Scientist: A tyrosine stands out on the short strand of our target, a leucine-rich repeat domain-containing protein from Streptomyces.

The target sequence is: MLEYLVLDNTDVVDLQPLRELRCLTFLSAAGTDVLDIADVPESLEQLSLSQTKVSDIARVRSLTSLRRINLDYAPVRDLRPLSDVPTLKYVSLLQAQAGIPEDLELRGVEVNYRSWPAW

The starting minibinder, 69 residues long, is: MKGFTLDVIEDLAERRGIDFDYLIRAEAFKTSDGDVILSLEYYDPDDDDGRIYSALFKATPDSDEFEEI

Computed backbone of the complex, before any changes:
Amino acid sequence: MLEYLVLDNTDVVDLQPLRELRCLTFLSAAGTDVLDIADVPESLEQLSLSQTKVSDIARVRSLTSLRRINLDYAPVRDLRPLSDVPTLKYVSLLQAQAGIPEDLELRGVEVNYRSWPAW
Amino acid sequence: MKGFTLDVIEDLAERRGIDFDYLIRAEAFKTSDGDVILSLEYYDPDDDDGRIYSALFKATPDSDEFEEI
Repeated sequence: MLEYLVLDNTDVVDLQPLRELRCLTFLSAAGTDVLDIADVPESLEQLSLSQTKVSDIARVRSLTSLRRINLDYAPVRDLRPLSDVPTLKYVSLLQAQAGIPEDLELRGVEVNYRSWPAW
Repeated sequence: MKGFTLDVIEDLAERRGIDFDYLIRAEAFKTSDGDVILSLEYYDPDDDDGRIYSALFKATPDSDEFEEI
């Protein structure tokens, strides 16, 4: 019943095997060549895609427990899917290529636009 | 390590005698020398005390095999 998985800076590219990890609440694939997150489990509470190649985050609409997402340095062009995640509390967007949907700030979601010095 | 996948974690757990259903946590990371360290945490299904066990493995660059350390 895997609950926590860190694959940071490994050569992983395909997340399809994670599809059936129904207890997984934490996933980090930071610094990998991952492009596609369609197969990340719906149980996720925290997801780090920092320094990946992910550009399409539509999958987050299915992540009904997601509370924190890190998209630092990821080439995401459309952040509107984050508006459809009612559980979301925190987004990190250092050097992201898209502006945050205004409704996230109105809901009190914490958004980090700056790499330093705060963190 | 070439071609890291979740199947590597599953196969290694099985060979080590770790029941994958009792695996809780897996972390893979690369050292500055290019070695991959894999850390696994698990319960033993024969124990009823909730004790968490760990195992560490290493694969060198260009190796397809992990060795327990």

How do they meet?

Colleague: The binder's first strand pairs, backbone to backbone, with target Glu3, Tyr4 and Val6, while binder Leu6 rests against target Pro17, Leu18 and Leu21. All structures and outcomes here are computed predictions, untested by experiment.

Scientist: The starting design is our reference. Binder Ile24 lies against target Glu3, and binder Glu27 against target Val6. Does swapping isoleucine 24 to valine and glutamate 27 to threonine favour or disfavour binding?

Colleague: It is predicted to do neither, so the reference stays. Val24 keeps its backbone bonds and Thr27 still meets Val6. Packing against Glu3 and a hydrogen bond from binder Arg25 to target Tyr4 both disappear, suggesting neither is essential.

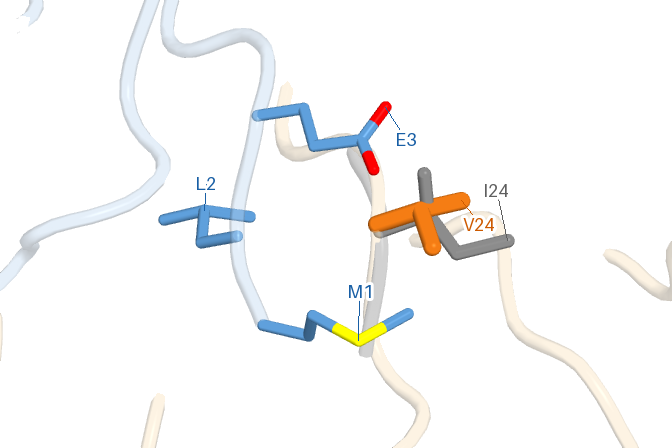
Isoleucine 24 to valine, with the old side chain gray, the new one orange, and target Met1, Leu2 and Glu3 blue. Throughout, dashed lines are the polar contacts of just the one model drawn; the text counts only contacts that most of the models share.

Scientist: On that binder strand, Arg25 bonds to target Tyr4 and Phe29 grazes target Asp8. Do arginine 25 to phenylalanine and phenylalanine 29 to tyrosine reduce binding?

Colleague: Yes, they reduce predicted binding. Phe25 meets Tyr4 without a hydrogen bond, and Tyr29 only brushes target Asp8 and Thr10. The previous design loses that bond harmlessly, so the cause is unclear.

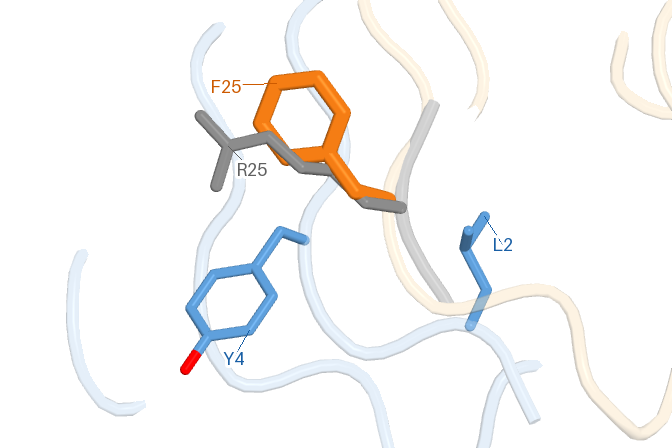
Arginine 25 to phenylalanine, beside target Leu2 and Tyr4.

Scientist: Binder loop residue Phe20 skims target Met1, and Glu27 touches target Val6. With phenylalanine 20 to tryptophan and glutamate 27 to valine, is binding tighter or looser?

Colleague: Tighter, in the prediction, and this becomes the reference. Val27 contacts both target Tyr4 and Val6, while Trp20 grazes target Met1 and Leu21. Binder Arg25 again loses its hydrogen bond. A nonpolar, strand-favouring valine plausibly suits this patch, though either swap could be responsible.

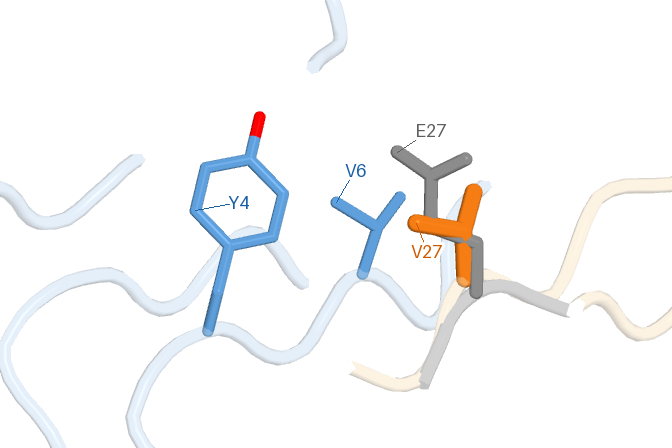
Glutamate 27 to valine, beside target Tyr4 and Val6.

Scientist: Binder Arg25 leans on target Tyr4, and Ala26 makes backbone bonds with target Tyr4 and Val6. Would you expect arginine 25 to methionine and alanine 26 to valine to destabilise the complex?

Colleague: Yes, the modelled complex is likely destabilised. Met25 stays against Tyr4 and Val26 reaches target Leu2 and Leu5, but binder Leu23 and Val27 lose their packing with target Leu2 and Tyr4, respectively. Added bulk may unsettle the neighbours.

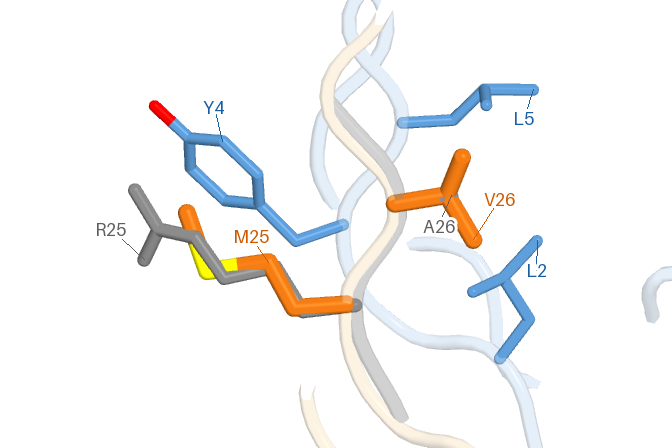
Alanine 26 to valine and arginine 25 to methionine, beside target Leu2, Tyr4 and Leu5.

Scientist: Binder loop residue Tyr22 brushes target Met1, and Ile24 pairs with target Glu3 and Tyr4. How do tyrosine 22 to valine and isoleucine 24 to glutamate look for binding?

Colleague: Poor; predicted binding deteriorates. Val22 still brushes Met1, and Glu24 keeps the pairing but brings its negative charge near Glu3. Binder Leu6 also loses target Leu18. Giving up a good strand-forming residue may hurt, perhaps compounded by repulsion.

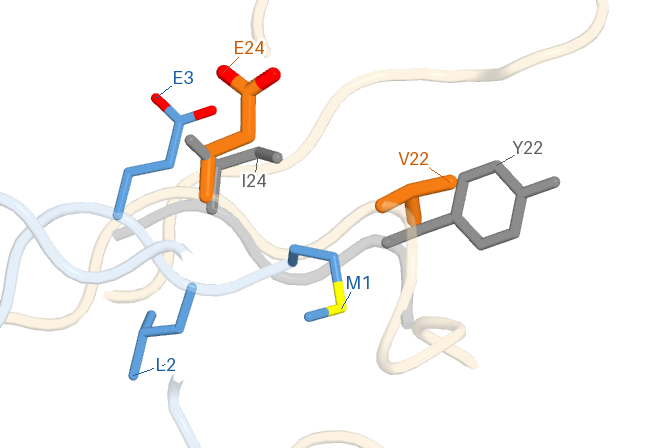
Isoleucine 24 to glutamate and tyrosine 22 to valine, beside target Met1, Leu2 and Glu3.

Scientist: Binder Asp21, in the loop, bonds to target Met1 through the backbone, as Ala26 does to target Tyr4 and Val6. Would aspartate 21 to glutamate and alanine 26 to arginine give a firmer hold?

Colleague: No, the expected hold is far weaker. No reliable bound arrangement emerges. Arginine may be too large and charged for the target's nearby leucines, but that is inference.

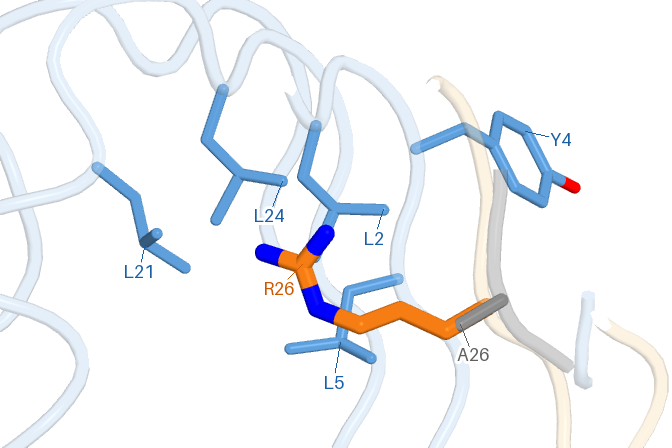
Alanine 26 to arginine, laid onto the reference's pose, beside target Leu2, Tyr4, Leu5, Leu21 and Leu24.

Scientist: Binder loop residue Leu23 bonds to the backbone of target Met1 and Leu2 and nestles against Leu2; Arg25 touches target Tyr4. Do leucine 23 to phenylalanine and arginine 25 to methionine favour or disfavour binding?

Colleague: They strongly disfavour it in the model. Yet those contacts persist and others appear, including a salt bridge from binder Lys30 to target Asp11. The contacts don't explain this result.

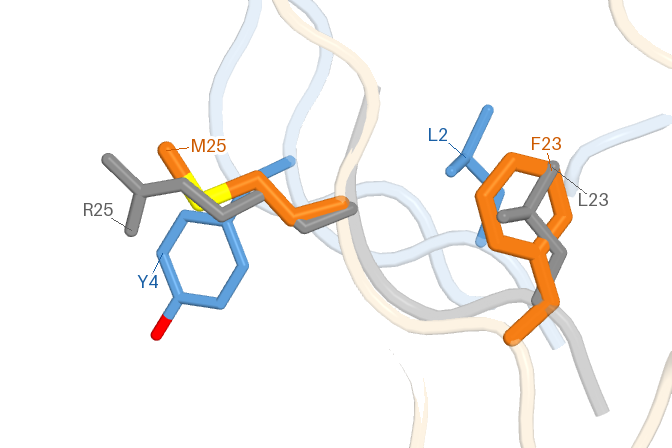
Leucine 23 to phenylalanine and arginine 25 to methionine, beside target Leu2 and Tyr4.

Scientist: Phe4, in the binder's opening loop, lies against target Leu7 and Thr10, and Val27 against target Tyr4 and Val6. Do phenylalanine 4 to histidine and valine 27 to proline reduce binding?

Colleague: Yes, predicted binding falls sharply, and the binder cannot be placed with confidence. Proline lacks a backbone amide hydrogen and probably disrupts the strand, while histidine may suit Leu7 less well.

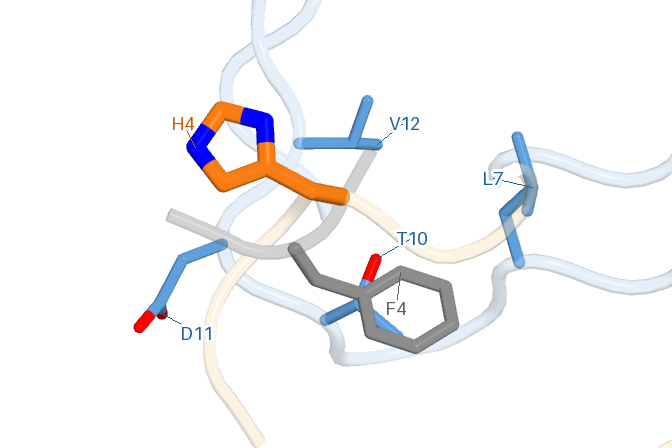
Phenylalanine 4 to histidine, beside target Leu7, Thr10, Asp11 and Val12.

Scientist: Ile9, in the binder's first helix, grazes target Leu5; strand residue Ala28 pairs with target Val6 and Asp8. With isoleucine 9 to leucine and alanine 28 to tryptophan, does it bind more tightly or more loosely?

Colleague: More loosely, by prediction. Leu9 skims target Leu2. Trp28 covers target Leu5, Leu7 and Thr10 but loses the Asp8 backbone bond, and binder Leu6 loses target Leu18. The large ring may pry at the paired strands.

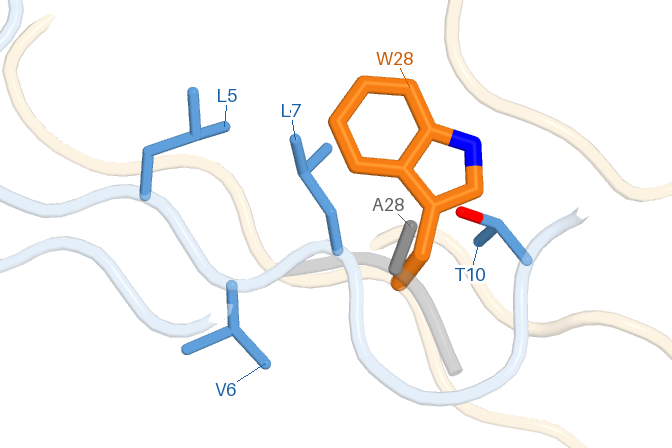
Alanine 28 to tryptophan, beside target Leu5, Val6, Leu7 and Thr10.

Scientist: The binder's Met1 and Gly3, in its opening loop, only just reach target Asp11. How do methionine 1 to tyrosine and glycine 3 to lysine look?

Colleague: Promising: computed binding improves, making this the reference. Tyr1 grazes Asp11 and Lys3 has no lasting contact. Elsewhere, binder Phe29 settles against target Asp8, and binder Lys30 gains a backbone bond to Asp8 and a salt bridge to Asp11, though binder Leu6 loses target Leu21. The benefit may be indirect.

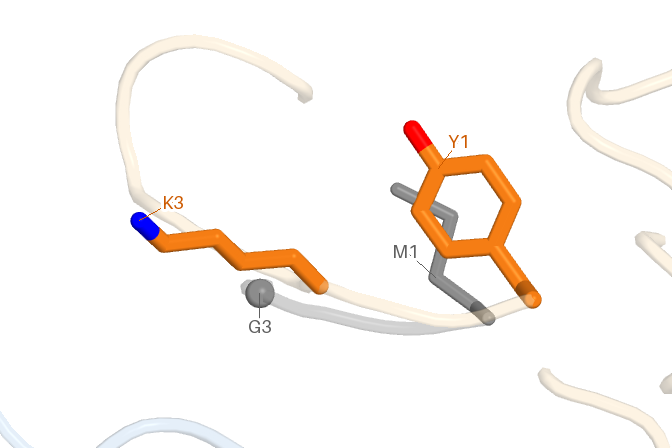
Glycine 3 to lysine and methionine 1 to tyrosine, with no target residue near enough to draw.

Scientist: Binder Ala26 meets target Tyr4 and Val6 through its backbone, and binder Val27 rests against both. Would you expect alanine 26 to phenylalanine and valine 27 to tryptophan to destabilise the complex?

Colleague: Yes, severe destabilisation is predicted. Both keep their contacts and Phe26 adds target Leu5 and Leu7. Among other shifts, however, binder Phe4, Leu6 and Ala28 lose their hold on target Thr10, Leu18 and Asp8, respectively. Two large rings may distort the fit.

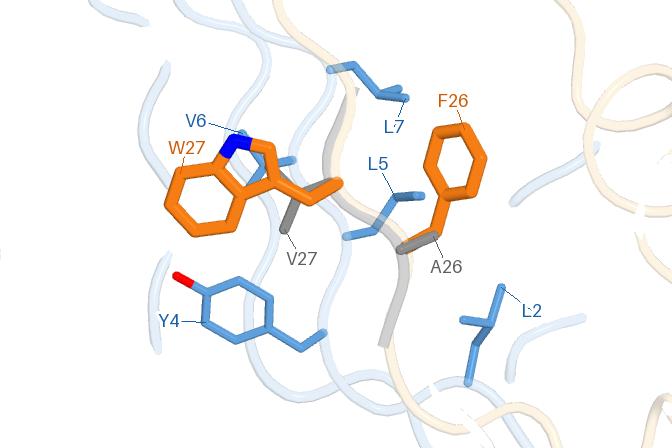
Alanine 26 to phenylalanine and valine 27 to tryptophan, beside target Leu2, Tyr4, Leu5, Val6 and Leu7.

Scientist: Binder Lys30 bonds to target Asp8, touches Asn9 and forms that salt bridge with Asp11. Val36, on the binder's second strand, has no consistent contact. Would lysine 30 to glycine and valine 36 to isoleucine hold the target more firmly?

Colleague: Yes, more firmly in the model, so this is the new reference. Gly30 keeps only the backbone bond, and Ile36 brushes target Thr10. Binder Lys3 and Phe4 gain backbone hydrogen bonds to Asp11, and binder Leu6 regains target Leu21. Removing Lys30 may free Asp11 for the loop, though neither swap is isolated.

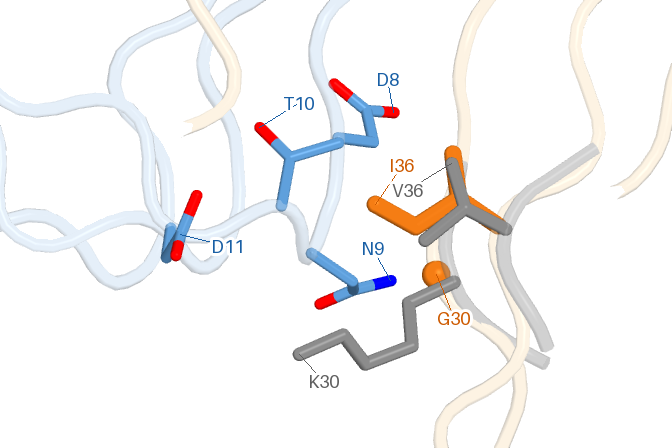
Lysine 30 to glycine and valine 36 to isoleucine, beside target Asp8, Asn9, Thr10 and Asp11.

Scientist: Binder loop residue Lys2 skims target Asp11, and Ala28 pairs with target Val6 and Asp8. Do lysine 2 to glutamine and alanine 28 to leucine favour or disfavour binding?

Colleague: They are predicted to disfavour it heavily. Gln2 still skims Asp11. Leu28 reaches target Leu7 and Thr10, while binder Phe4 trades Thr10 for target Val12 and both loop bonds to Asp11 vanish. Leucine may compete for Phe4's space.

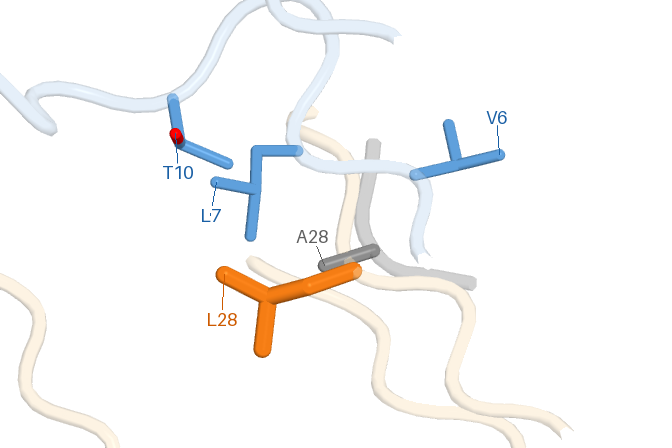
Alanine 28 to leucine, beside target Val6, Leu7 and Thr10.

Scientist: Binder loop residue Thr5 has no regular partner, and Ile24 pairs with target Glu3 and Tyr4. Do threonine 5 to proline and isoleucine 24 to lysine reduce binding?

Colleague: Yes, computed binding drops greatly, although Lys24 forms a salt bridge with Glu3. Pro5 finds no partner, binder Phe4 loses target Thr10 and Asp11, and binder Leu6 loses target Leu18. Proline may misshape the loop, and lysine may support the strand less well.

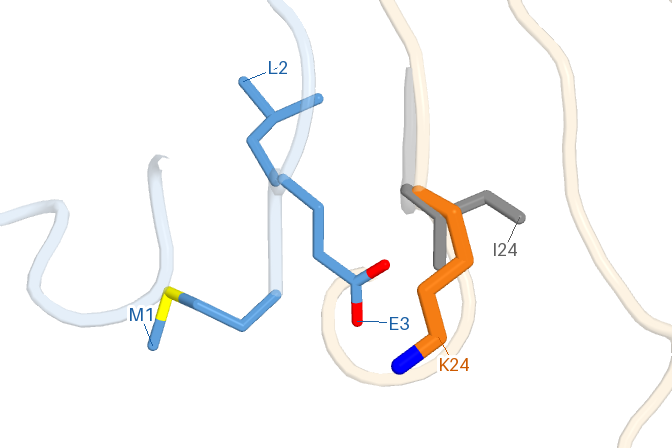
Isoleucine 24 to lysine, beside target Met1, Leu2 and Glu3.

Scientist: Binder Phe4 contacts target Leu7, Thr10 and Asp11; Ala28 pairs with target Val6 and Asp8. With phenylalanine 4 to lysine and alanine 28 to glycine, is binding tighter or looser?

Colleague: Far looser, as modelled. Gly28 keeps the pairing, but Lys4 shifts to target Pro17, binder Thr5 takes over at Leu7, and the loop's Asp11 bonds go. The phenyl ring may anchor that loop; glycine could also slacken the strand.

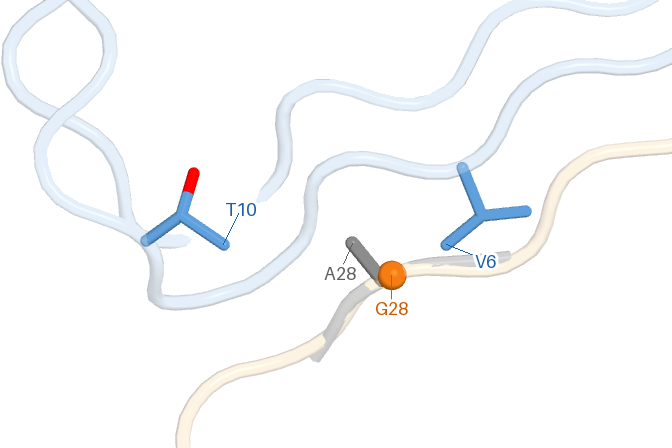
Alanine 28 to glycine, beside target Val6 and Thr10.

Scientist: With binder Phe4 on that same patch and Ile24 paired to target Glu3 and Tyr4, would you expect phenylalanine 4 to histidine and isoleucine 24 to lysine to destabilise the complex?

Colleague: Yes, the predicted complex is much less stable. His4 moves to target Asp14 and Pro17, and the loop's bonds to target Asp11 disappear. Lys24's salt bridge with Glu3 apparently cannot make up for the losses.

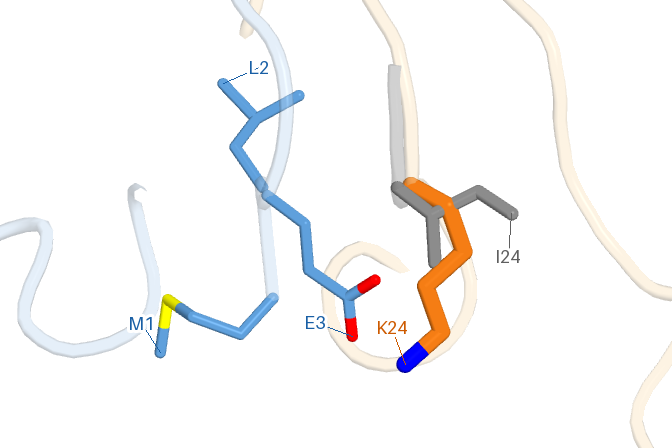
Isoleucine 24 to lysine, near target Met1, Leu2 and Glu3.

Scientist: Binder Lys3 bonds through its backbone to target Asp11, as Ile24 does to target Glu3 and Tyr4. How do lysine 3 to arginine and isoleucine 24 to tyrosine look?

Colleague: Poor; expected binding weakens. Arg3 bonds to Asp11's backbone and lies against target Asp11 and Val13, while Tyr24 adds packing with Glu3. These contacts offer no clear reason for the decline.

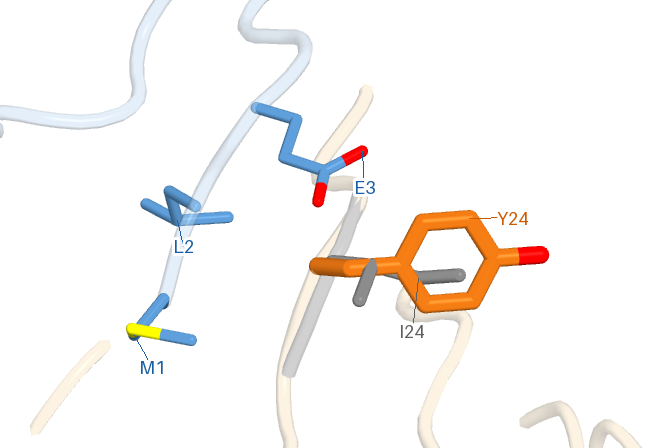
Isoleucine 24 to tyrosine, beside target Met1, Leu2 and Glu3.

Scientist: Binder Lys3 has that bond to target Asp11, and Ala28 its pairing with target Val6 and Asp8. Would lysine 3 to glutamate and alanine 28 to proline give a firmer hold?

Colleague: No, a far weaker one is predicted, with no dependable bound structure. Proline cannot donate a backbone hydrogen bond, which probably breaks the pairing, and Asp11 may repel the glutamate.

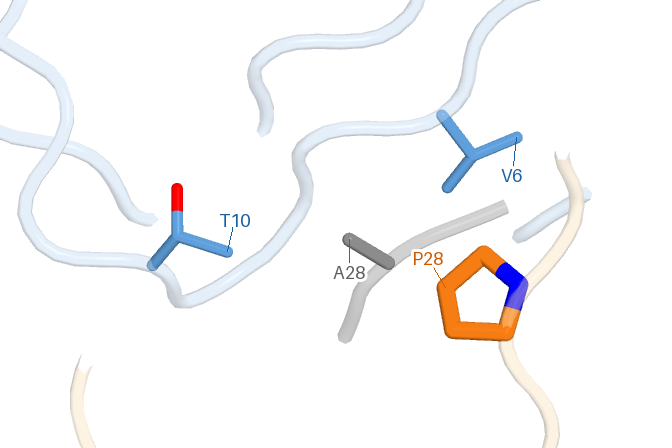
Alanine 28 to proline, beside target Val6 and Thr10.

Scientist: Which design is best overall?

Colleague: The current reference, with far better predicted binding than the start and a confidently modelled interface. It carries Tyr1, Lys3, Trp20, Val27, Gly30 and Ile36.

Its sequence is: YKKFTLDVIEDLAERRGIDWDYLIRAVAFGTSDGDIILSLEYYDPDDDDGRIYSALFKATPDSDEFEEI

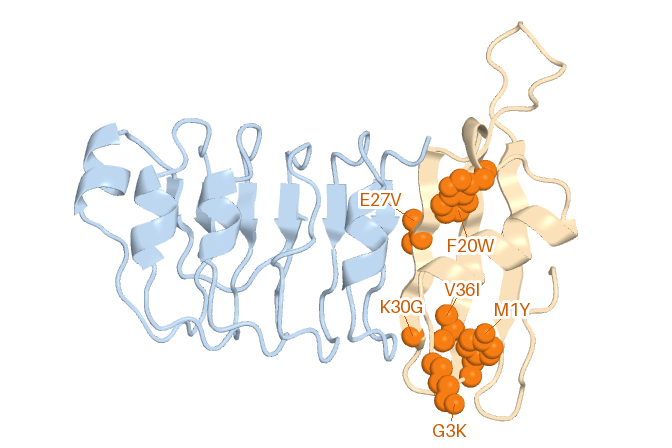
The whole final complex, with the target pale blue, the binder pale orange, and side chains that differ from the start as orange spheres.

Scientist: So what does this target want from a binder?

Colleague: The predictions favour backbone pairing from binder Asp21 to Gly30, along target Met1 to Asp8. Within that binder stretch they favour leucine at 23, isoleucine or valine at 24, arginine at 25, alanines at 26 and 28, and valine at 27, facing target Tyr4 and Val6. Alongside, they favour binder Phe4 against target Leu7 and Thr10, binder Leu6 against target Pro17, Leu18 and Leu21, and glycine at 30 with the opening loop bonded to target Asp11.

Swaps come in pairs, so each preference is an inference. Still, the predictions argue against proline in the strand, bulk at 26 or 28, charge at 24 and polar replacements for Phe4. Extra contacts seem worth little when they displace the ones already holding the binder in place.